Mutating a nanobody against a Daphnia CUB domain-containing protein

The target is a CUB domain-containing protein from Daphnia pulex, possibly a single domain of it: MCSNVTSAGTGVVQSPNFPADYGNGFRTCKVTIVVPAGKKIRLEFTTFNLETRKGFIKVNDRNSTYLSGVTGNTFPAVVTTTSNTVLLQFTSASSTKSNSVTYNWQATYTAV

The starting binder is a nanobody, with both chains numbered sequentially: QVQLQESGGGLVQAGGSLRLSCAVSGSLSSIYRMDWYRQAPGKQRELVASLISGIVLGYADSVKGRFTITRDNAKNTVYLQMNSLKPEDTAVYYCHADDFSRTYADGESEYWGQGTQVTVSS

The predicted pose of the binder on its target:
Amino acid sequence: MCSNVTSAGTGVVQSPNFPADYGNGFRTCKVTIVVPAGKKIRLEFTTFNLETRKGFIKVNDRNSTYLSGVTGNTFPAVVTTTSNTVLLQFTSASSTKSNSVTYNWQATYTAV
Amino acid sequence: QVQLQESGGGLVQAGGSLRLSCAVSGSLSSIYRMDWYRQAPGKQRELVASLISGIVLGYADSVKGRFTITRDNAKNTVYLQMNSLKPEDTAVYYCHADDFSRTYADGESEYWGQGTQVTVSS
Repeated sequence: MCSNVTSAGTGVVQSPNFPADYGNGFRTCKVTIVVPAGKKIRLEFTTFNLETRKGFIKVNDRNSTYLSGVTGNTFPAVVTTTSNTVLLQFTSASSTKSNSVTYNWQATYTAV
Repeated sequence: QVQLQESGGGLVQAGGSLRLSCAVSGSLSSIYRMDWYRQAPGKQRELVASLISGIVLGYADSVKGRFTITRDNAKNTVYLQMNSLKPEDTAVYYCHADDFSRTYADGESEYWGQGTQVTVSS
């Protein structure tokens, strides 16, 4: 099950099975984050381990793309949106890599 | 804003090959994700192959090793090379895109072509 977030002033979004490996599914998960009208969203990754070129995260709202398909294990910059809604897309492929490596991600968001 | 036009479908004998093309209006570099889907009669549409930012994400298990997705930025076109075709590959094949320039809020970050029929006779 891909996570869907109900709106609150703060929360957590995360990879499937977090903290375990997100698995070998060939899939796209979409998480819509909504905070109260008039507020903006600060999104910060606290765990970021994507299989290079097999796991991708895009973060965008109606006006801007804040992360444009980031991959690997380098932490993305903190995202501060221009609106009260943002979409996070996590896309993964079937992996042929060793199952001894854990791939997962987690981000916190707050209304600002 | 983005329009997708598939071509290259047709009738082919089992074991044969076809190359599908998806011509993209606008710049291919503005496209985050390009996919090929297929829908066989009486079945749900299934994801076959994906590119993200020009990088092959993956293939459905049923086509892995036989199909190859590629991108030609100069021709603004995405291809699906289909080798070793089987009767089970018979379907309408659809090109699908998700672009960088649109948000989910408009419901228009995703675009579909009209489809091209592929028929594989045994």

All structures and binding changes here are computed predictions, not laboratory measurements.

The first step, Val56Tyr, is likely a wash. Val56, in the binder's CDR2, has no lasting contact with the target, whereas tyrosine lies against the target's Arg53, Lys54, Phe56 and Ala93. However, the binder's neighbouring Ile55 and Leu57 give up some of their own packing, so the ring seems to trade one set of contacts for another. The starting design remains the running best.

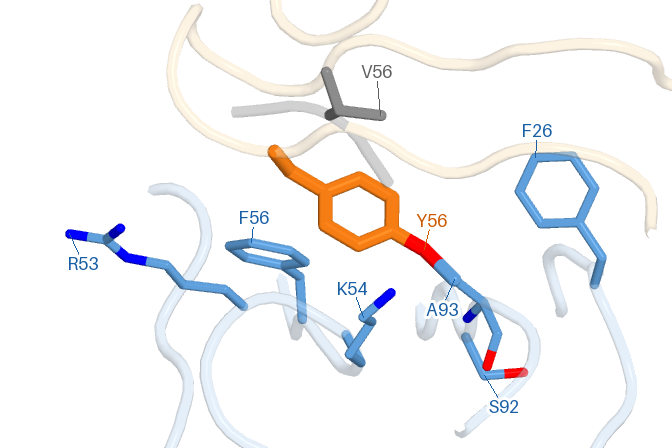
Val56Tyr beside the target's Arg53, Lys54, Phe56 and Ala93, with the old side chain gray, the new one orange and target residues blue. These views use one predicted model apiece and draw its polar contacts as dashes; the description keeps to bonds found in a majority of the models.

Think of Ser50Glu/Ile55Phe as a predicted downgrade to binding. In CDR2, Ser50 rests on the target's Phe26 and Ile55 on its Arg53, both loop residues. The variant has no reliable bound arrangement to inspect. A carboxylate may sit poorly against the Phe26 ring, but either mutation could be responsible, and neither is kept.

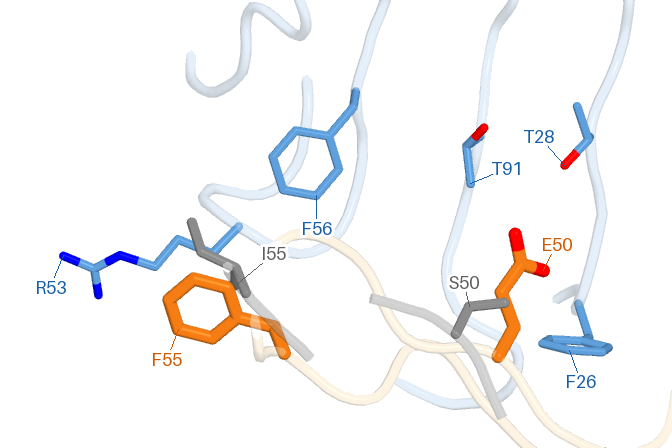
Ser50Glu/Ile55Phe with the target's Phe26, Arg53 and Phe56.

Tyr104Asp, applied to this binder, yields a tighter binder in the model. The CDR3 tyrosine leans on the target's Leu87, while aspartate only grazes its Thr32. The gains come elsewhere: the binder's Asp98 forms a salt bridge with target Lys30, Tyr32 meets Gln89, and Arg33 packs against Thr28 while losing a hydrogen bond to Thr91. Removing the ring may let the binder settle differently. This becomes the running best.

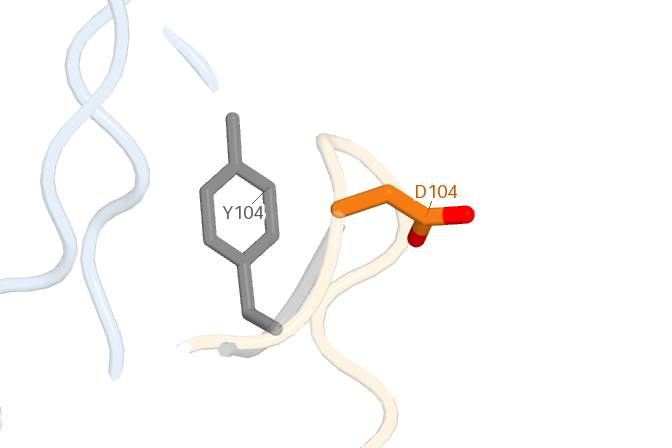
Tyr104Asp, with the old binder laid onto the new pose and no target residue close enough to be drawn.

In the Asp98Lys/Phe100Tyr variant, the binder's predicted hold on the target is far weaker. In CDR3, Asp98 pairs with the target's Lys30 and hydrogen-bonds to its Gln89, while Phe100 lies on its Lys58 and Thr65. The variant finds no dependable pose and is dropped. Putting a positive charge near the target's lysines is a plausible cause, though the added tyrosine hydroxyl could also contribute.

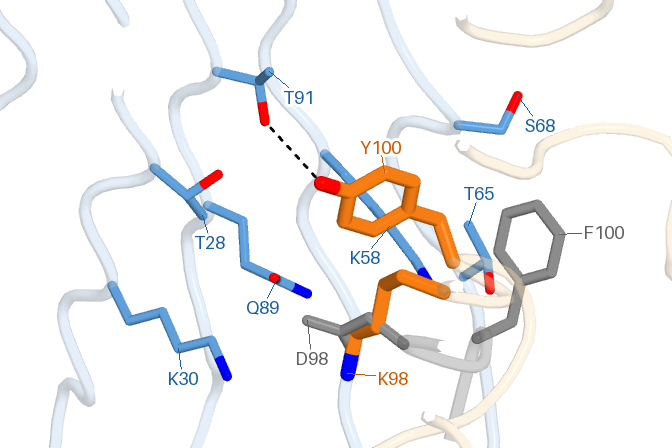
Asp98Lys/Phe100Tyr with the target's Lys30, Lys58, Thr65 and Gln89.

Introducing Ser53Leu/Phe100Leu into the binder increases its predicted affinity. Ser53 in CDR2 has no regular partner, and leucine there just brushes the target's Ser68 and Gly69. Leu100 gives up the phenylalanine's packing on target Lys58 and Thr65, and its backbone hydrogen bond goes to Thr65 instead of Asn60. These contacts do not clearly explain the gain, and both mutations are carried forward.

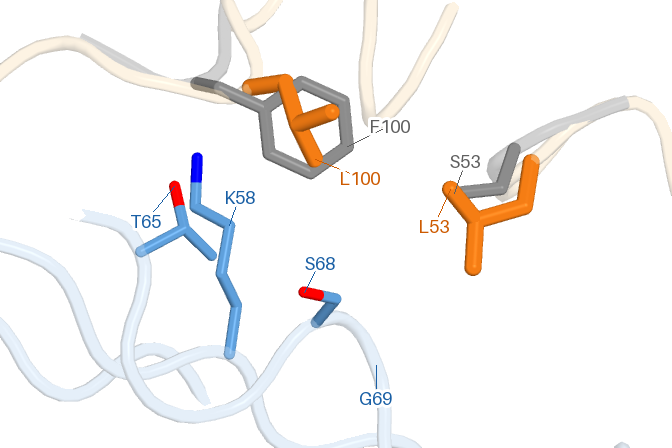
Ser53Leu/Phe100Leu with the target's Lys58, Thr65, Ser68 and Gly69.

When Tyr32Ala/Asp98Gly is applied, contact with the target should weaken sharply. Tyr32 in CDR1 covers the target's Lys58 and Gly69, and Asp98 now bridges to that same lysine while bonding to Gln89. The pair strips away both a ring and a countercharge around Lys58, which may be why no convincing complex emerges. The running best stands.

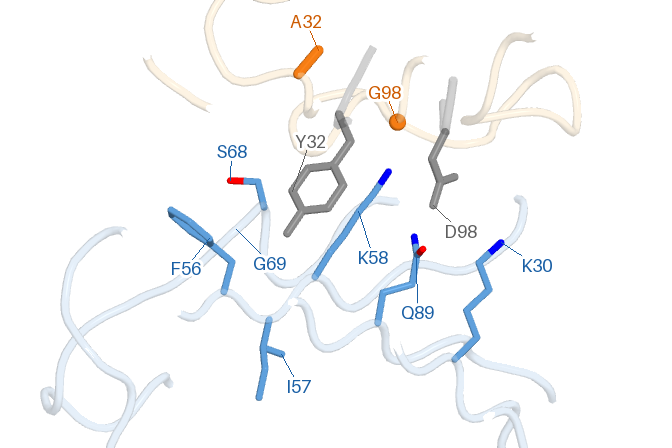
Tyr32Ala/Asp98Gly with the target's Lys58, Gly69 and Gln89.

Tyr32Phe/Thr103Gly is likely a major setback. It removes the hydroxyl from the ring over target Lys58 and Gly69, along with the CDR3 threonine that hydrogen-bonds to the backbone of target Asp61. Glycine may also make the loop floppier. With no trustworthy pose, the two effects cannot be separated here, and the pair is discarded.

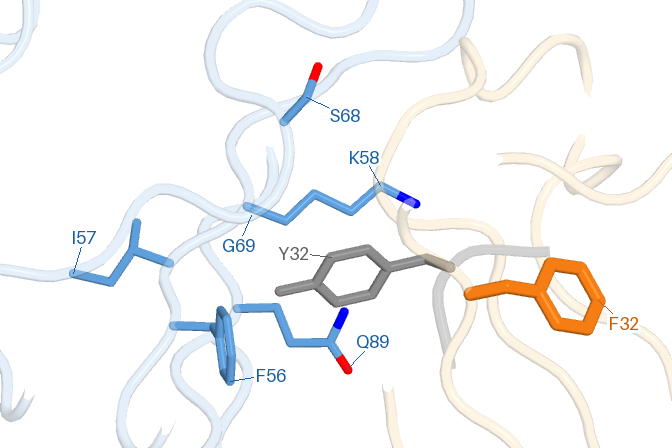
The Tyr32Phe mutation of this pair, with the target's Lys58, Gly69 and Gln89.

Think of Tyr32Phe alone as an expected downgrade. Phenylalanine covers the target's Lys58 and Gly69 just as tyrosine does, and the binder's Ala105 even gains a backbone hydrogen bond to target Arg62. The hydroxyl seems to matter in a way the contacts do not show, so Tyr32 stays. The larger loss in the previous step suggests that Thr103Gly adds harm of its own.

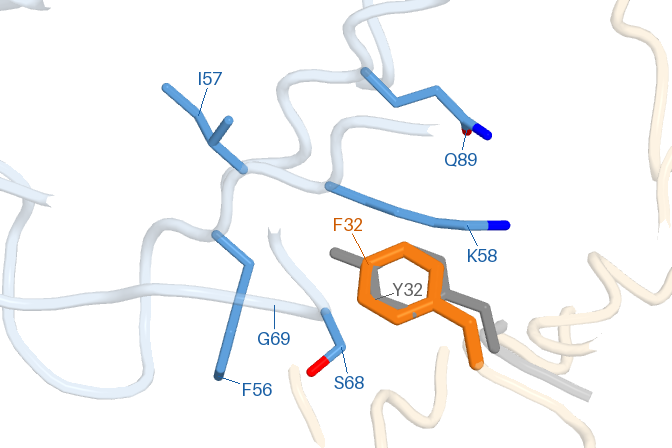
Tyr32Phe with the target's Lys58, Ser68, Gly69 and Gln89.

Ile52Val/Glu110Arg yields a looser binder in the prediction. Ile52 in CDR2 spans the target's Phe56 and Thr91, but the shorter valine reaches only Phe56. Glu110 in CDR3 forms a salt bridge with target Lys30, whereas arginine, sharing the lysine's charge, finds no stable partner. Either loss could account for the result, and the running best is unchanged.

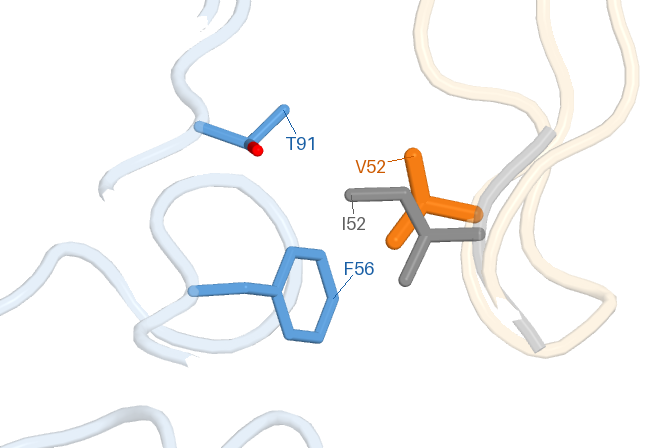
The Ile52Val mutation of this pair, with the target's Phe56 and Thr91.

In the Asp99Ile/Ser109Tyr variant, the modelled hold on the target is far stronger. Both positions lie in CDR3. Residue 99 keeps its hydrogen bond to target Lys58, which uses the backbone and so needs no acidic side chain. Ser109 has no consistent contact, but tyrosine lies across the target's Asn60 and Arg62 and hydrogen-bonds to the backbone of Asp61 and Ser64. The binder's Arg102 also gains a bond to the Arg62 backbone. The tyrosine offers the visible explanation, though Ile99 may share the credit, and both join the running best.

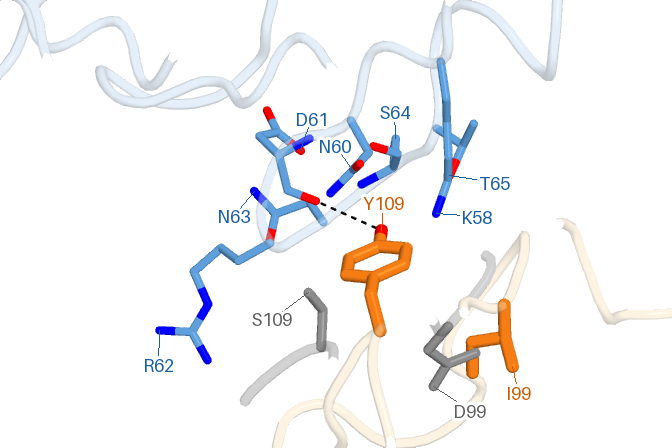
Asp99Ile/Ser109Tyr with the target's Lys58, Asn60, Asp61, Arg62 and Ser64.

Introducing Ile55Pro raises the binder's computed affinity. Ile55 rests against the target's Arg53, and proline lets that contact go. Elsewhere, the binder's Arg33 gains a hydrogen bond to target Thr28 and packing on Thr91, and framework residue Leu47 reaches target Arg27. Proline restricts the backbone and may hold CDR2 in a shape that seats nearby residues better. It is carried forward.

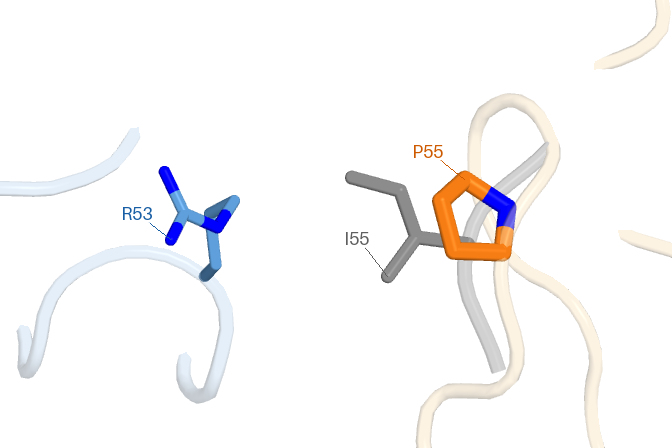
Ile55Pro with the target's Arg53.

When Leu100Phe restores the original residue, contact with the target should weaken. Leu100 now nestles against the target's Lys58 and Ser68. Phenylalanine keeps Ser68 and the backbone bond to Thr65 but loses Lys58, and the newly gained Arg33 bond to target Thr28 and Leu47 contact with target Arg27 both disappear. The rigid ring may shift the whole binder. Leucine stays, and this result suggests it contributed to the earlier gain with Ser53Leu.

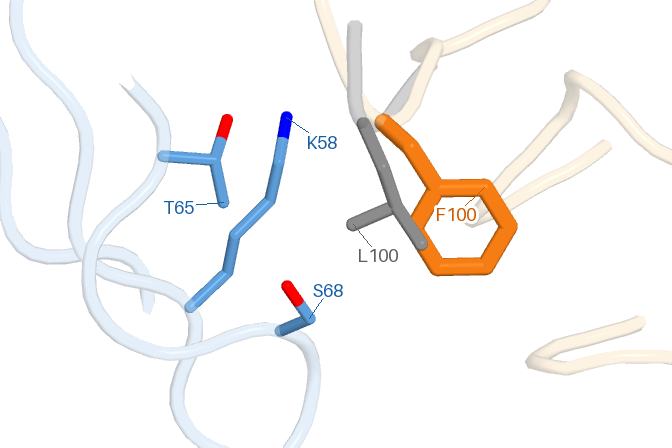
Leu100Phe with the target's Lys58, Thr65 and Ser68.

Arg33Ser/Leu57Met is likely a setback. Arg33 in CDR1 hydrogen-bonds to the target's Thr28 and Gln89 and lies along Thr91, and the short serine holds none of them. Leu57 in CDR2 fits among the target's Phe26, Lys54, Phe56 and Ala93, while methionine here only skims Ala93. New contacts from the binder's Tyr32 and Leu53 apparently fail to compensate, and the pair is set aside.

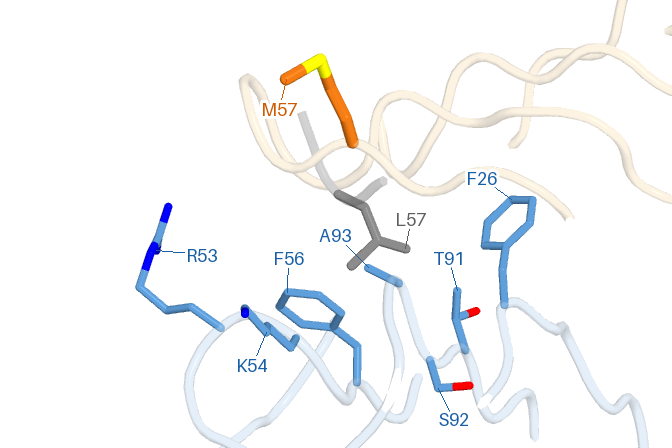
The Leu57Met mutation of this pair, with the target's Phe26, Lys54, Phe56 and Ala93.

Think of Tyr32Asp/Gly58Thr as a large predicted downgrade. Aspartate replaces the ring covering target Lys58 and Gly69, and threonine adds bulk at a CDR2 glycine that lightly touches target Phe26. No credible bound pose results, so neither is kept. Although the blame cannot be divided, the outcome agrees with the losses in the other variants that replace Tyr32.

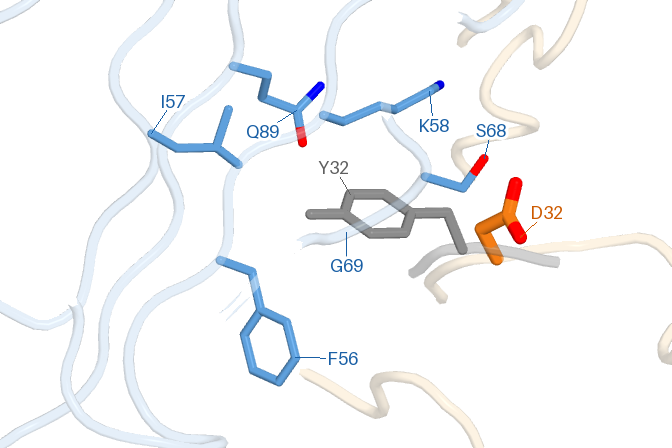
Tyr32Asp, with the variant laid onto the earlier design's pose, beside the target's Lys58, Gly69 and Gln89.

Leu57Met, applied alone, yields a binder predicted to be about equivalent to the running best. Methionine loses the target's Phe26 but keeps Lys54, Phe56 and Ala93, reaches Thr91 and Ser92, and adds a backbone hydrogen bond to Lys54. The site appears to accept either hydrophobic side chain, which points to Arg33Ser as the main liability in the earlier pair. Leu57 is retained.

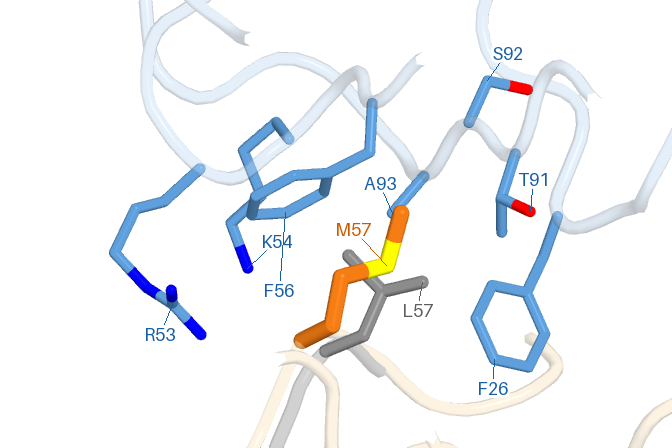
Leu57Met with the target's Lys54, Phe56, Thr91, Ser92 and Ala93.

In the Asp98Glu/Arg102Glu variant, the expected hold on the target is far weaker. Glu98 preserves the links to target Lys58 and Gln89 and adds a salt bridge to Lys30. Arg102 lies against the target's Arg62 and bonds to its backbone despite their like charges, yet the oppositely charged glutamate makes no lasting contact. The binder's Ala105 also loses its bond to Arg62, and Arg33 loses packing. Release of the Arg62 loop may be the cause, though the longer acid at 98 is not cleared. Neither mutation is kept.

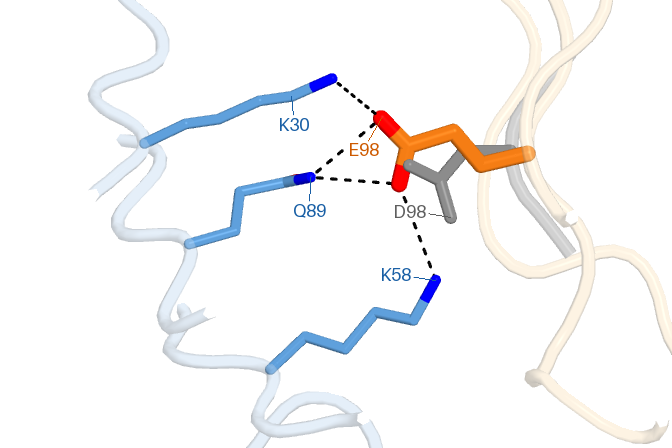
The Asp98Glu mutation of this pair, with the target's Lys30, Lys58 and Gln89.

Introducing Ser50Ile/Arg102Pro lowers the predicted affinity. Isoleucine rests on the target's Phe26 as serine does, but proline makes only glancing contact with its Arg62 and Asn63. The binder's Arg33 loses its bond to target Thr28 and comes near the like-charged Lys30, and Leu53 leaves target Phe56. Losing the arginine at 102 may again matter, but isoleucine could also displace the binder. The running best stands.

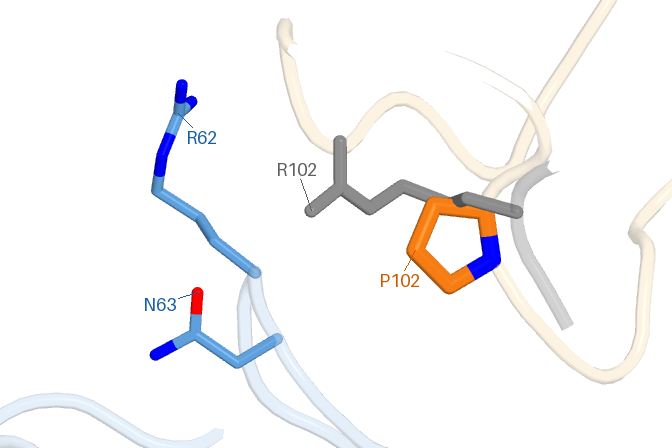
The Arg102Pro mutation of this pair, with the target's Arg62 and Asn63.

The best design overall is the one reached with Ile55Pro. It carries Ser53Leu/Ile55Pro/Asp99Ile/Leu100Phe's reverse at position 100, namely Phe100Leu, together with Tyr104Asp and Ser109Tyr. It has a confidently modelled interface and is predicted to bind far better than the start.

Its sequence is: QVQLQESGGGLVQAGGSLRLSCAVSGSLSSIYRMDWYRQAPGKQRELVASLILGPVLGYADSVKGRFTITRDNAKNTVYLQMNSLKPEDTAVYYCHADILSRTDADGEYEYWGQGTQVTVSS

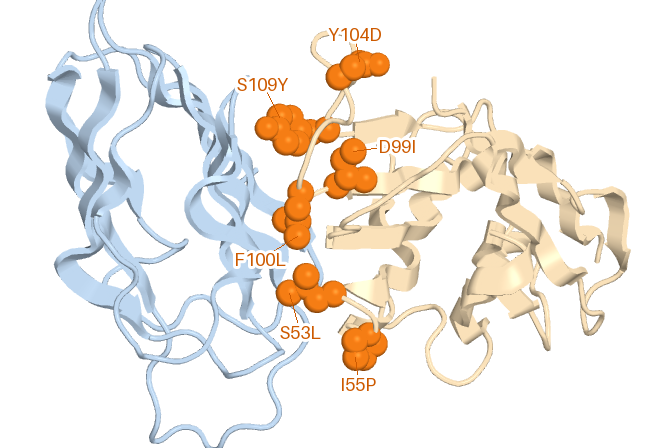
The final complex, with the target pale blue, the binder pale orange and the side chains that differ from the start as orange spheres.

Against the target's strands, the predictions favor surrounding Lys58 with the binder's Tyr32, Asp98 and Leu100, backed by a main-chain hydrogen bond from residue 99. They also favor an acid at 110 facing target Lys30 and the long, polar Arg33 reaching target Thr28, Gln89 and Thr91. Around the target's Phe26 and Phe56, they favor hydrophobic side chains at binder positions 47, 52, 53 and 57, where methionine serves about as well as leucine at 57, with a small serine at 50 and proline at 55. For the target's stretch from Asn60 to Arg62, they favor Tyr109 and Arg102, which combine packing with hydrogen bonds to its backbone.

The predictions argue against replacing Tyr32, even with phenylalanine, and against phenylalanine at 100 or the original tyrosine at 104. With less certainty, because the mutations come in pairs, they discourage positive charges at 98 or 110, shortening Arg33 or Ile52, enlarging Ser50, and removing Arg102 or Thr103. On this target, neither an extra contact nor an opposite charge is enough to ensure a predicted gain, so each mutation is best judged by what happens across the whole interface.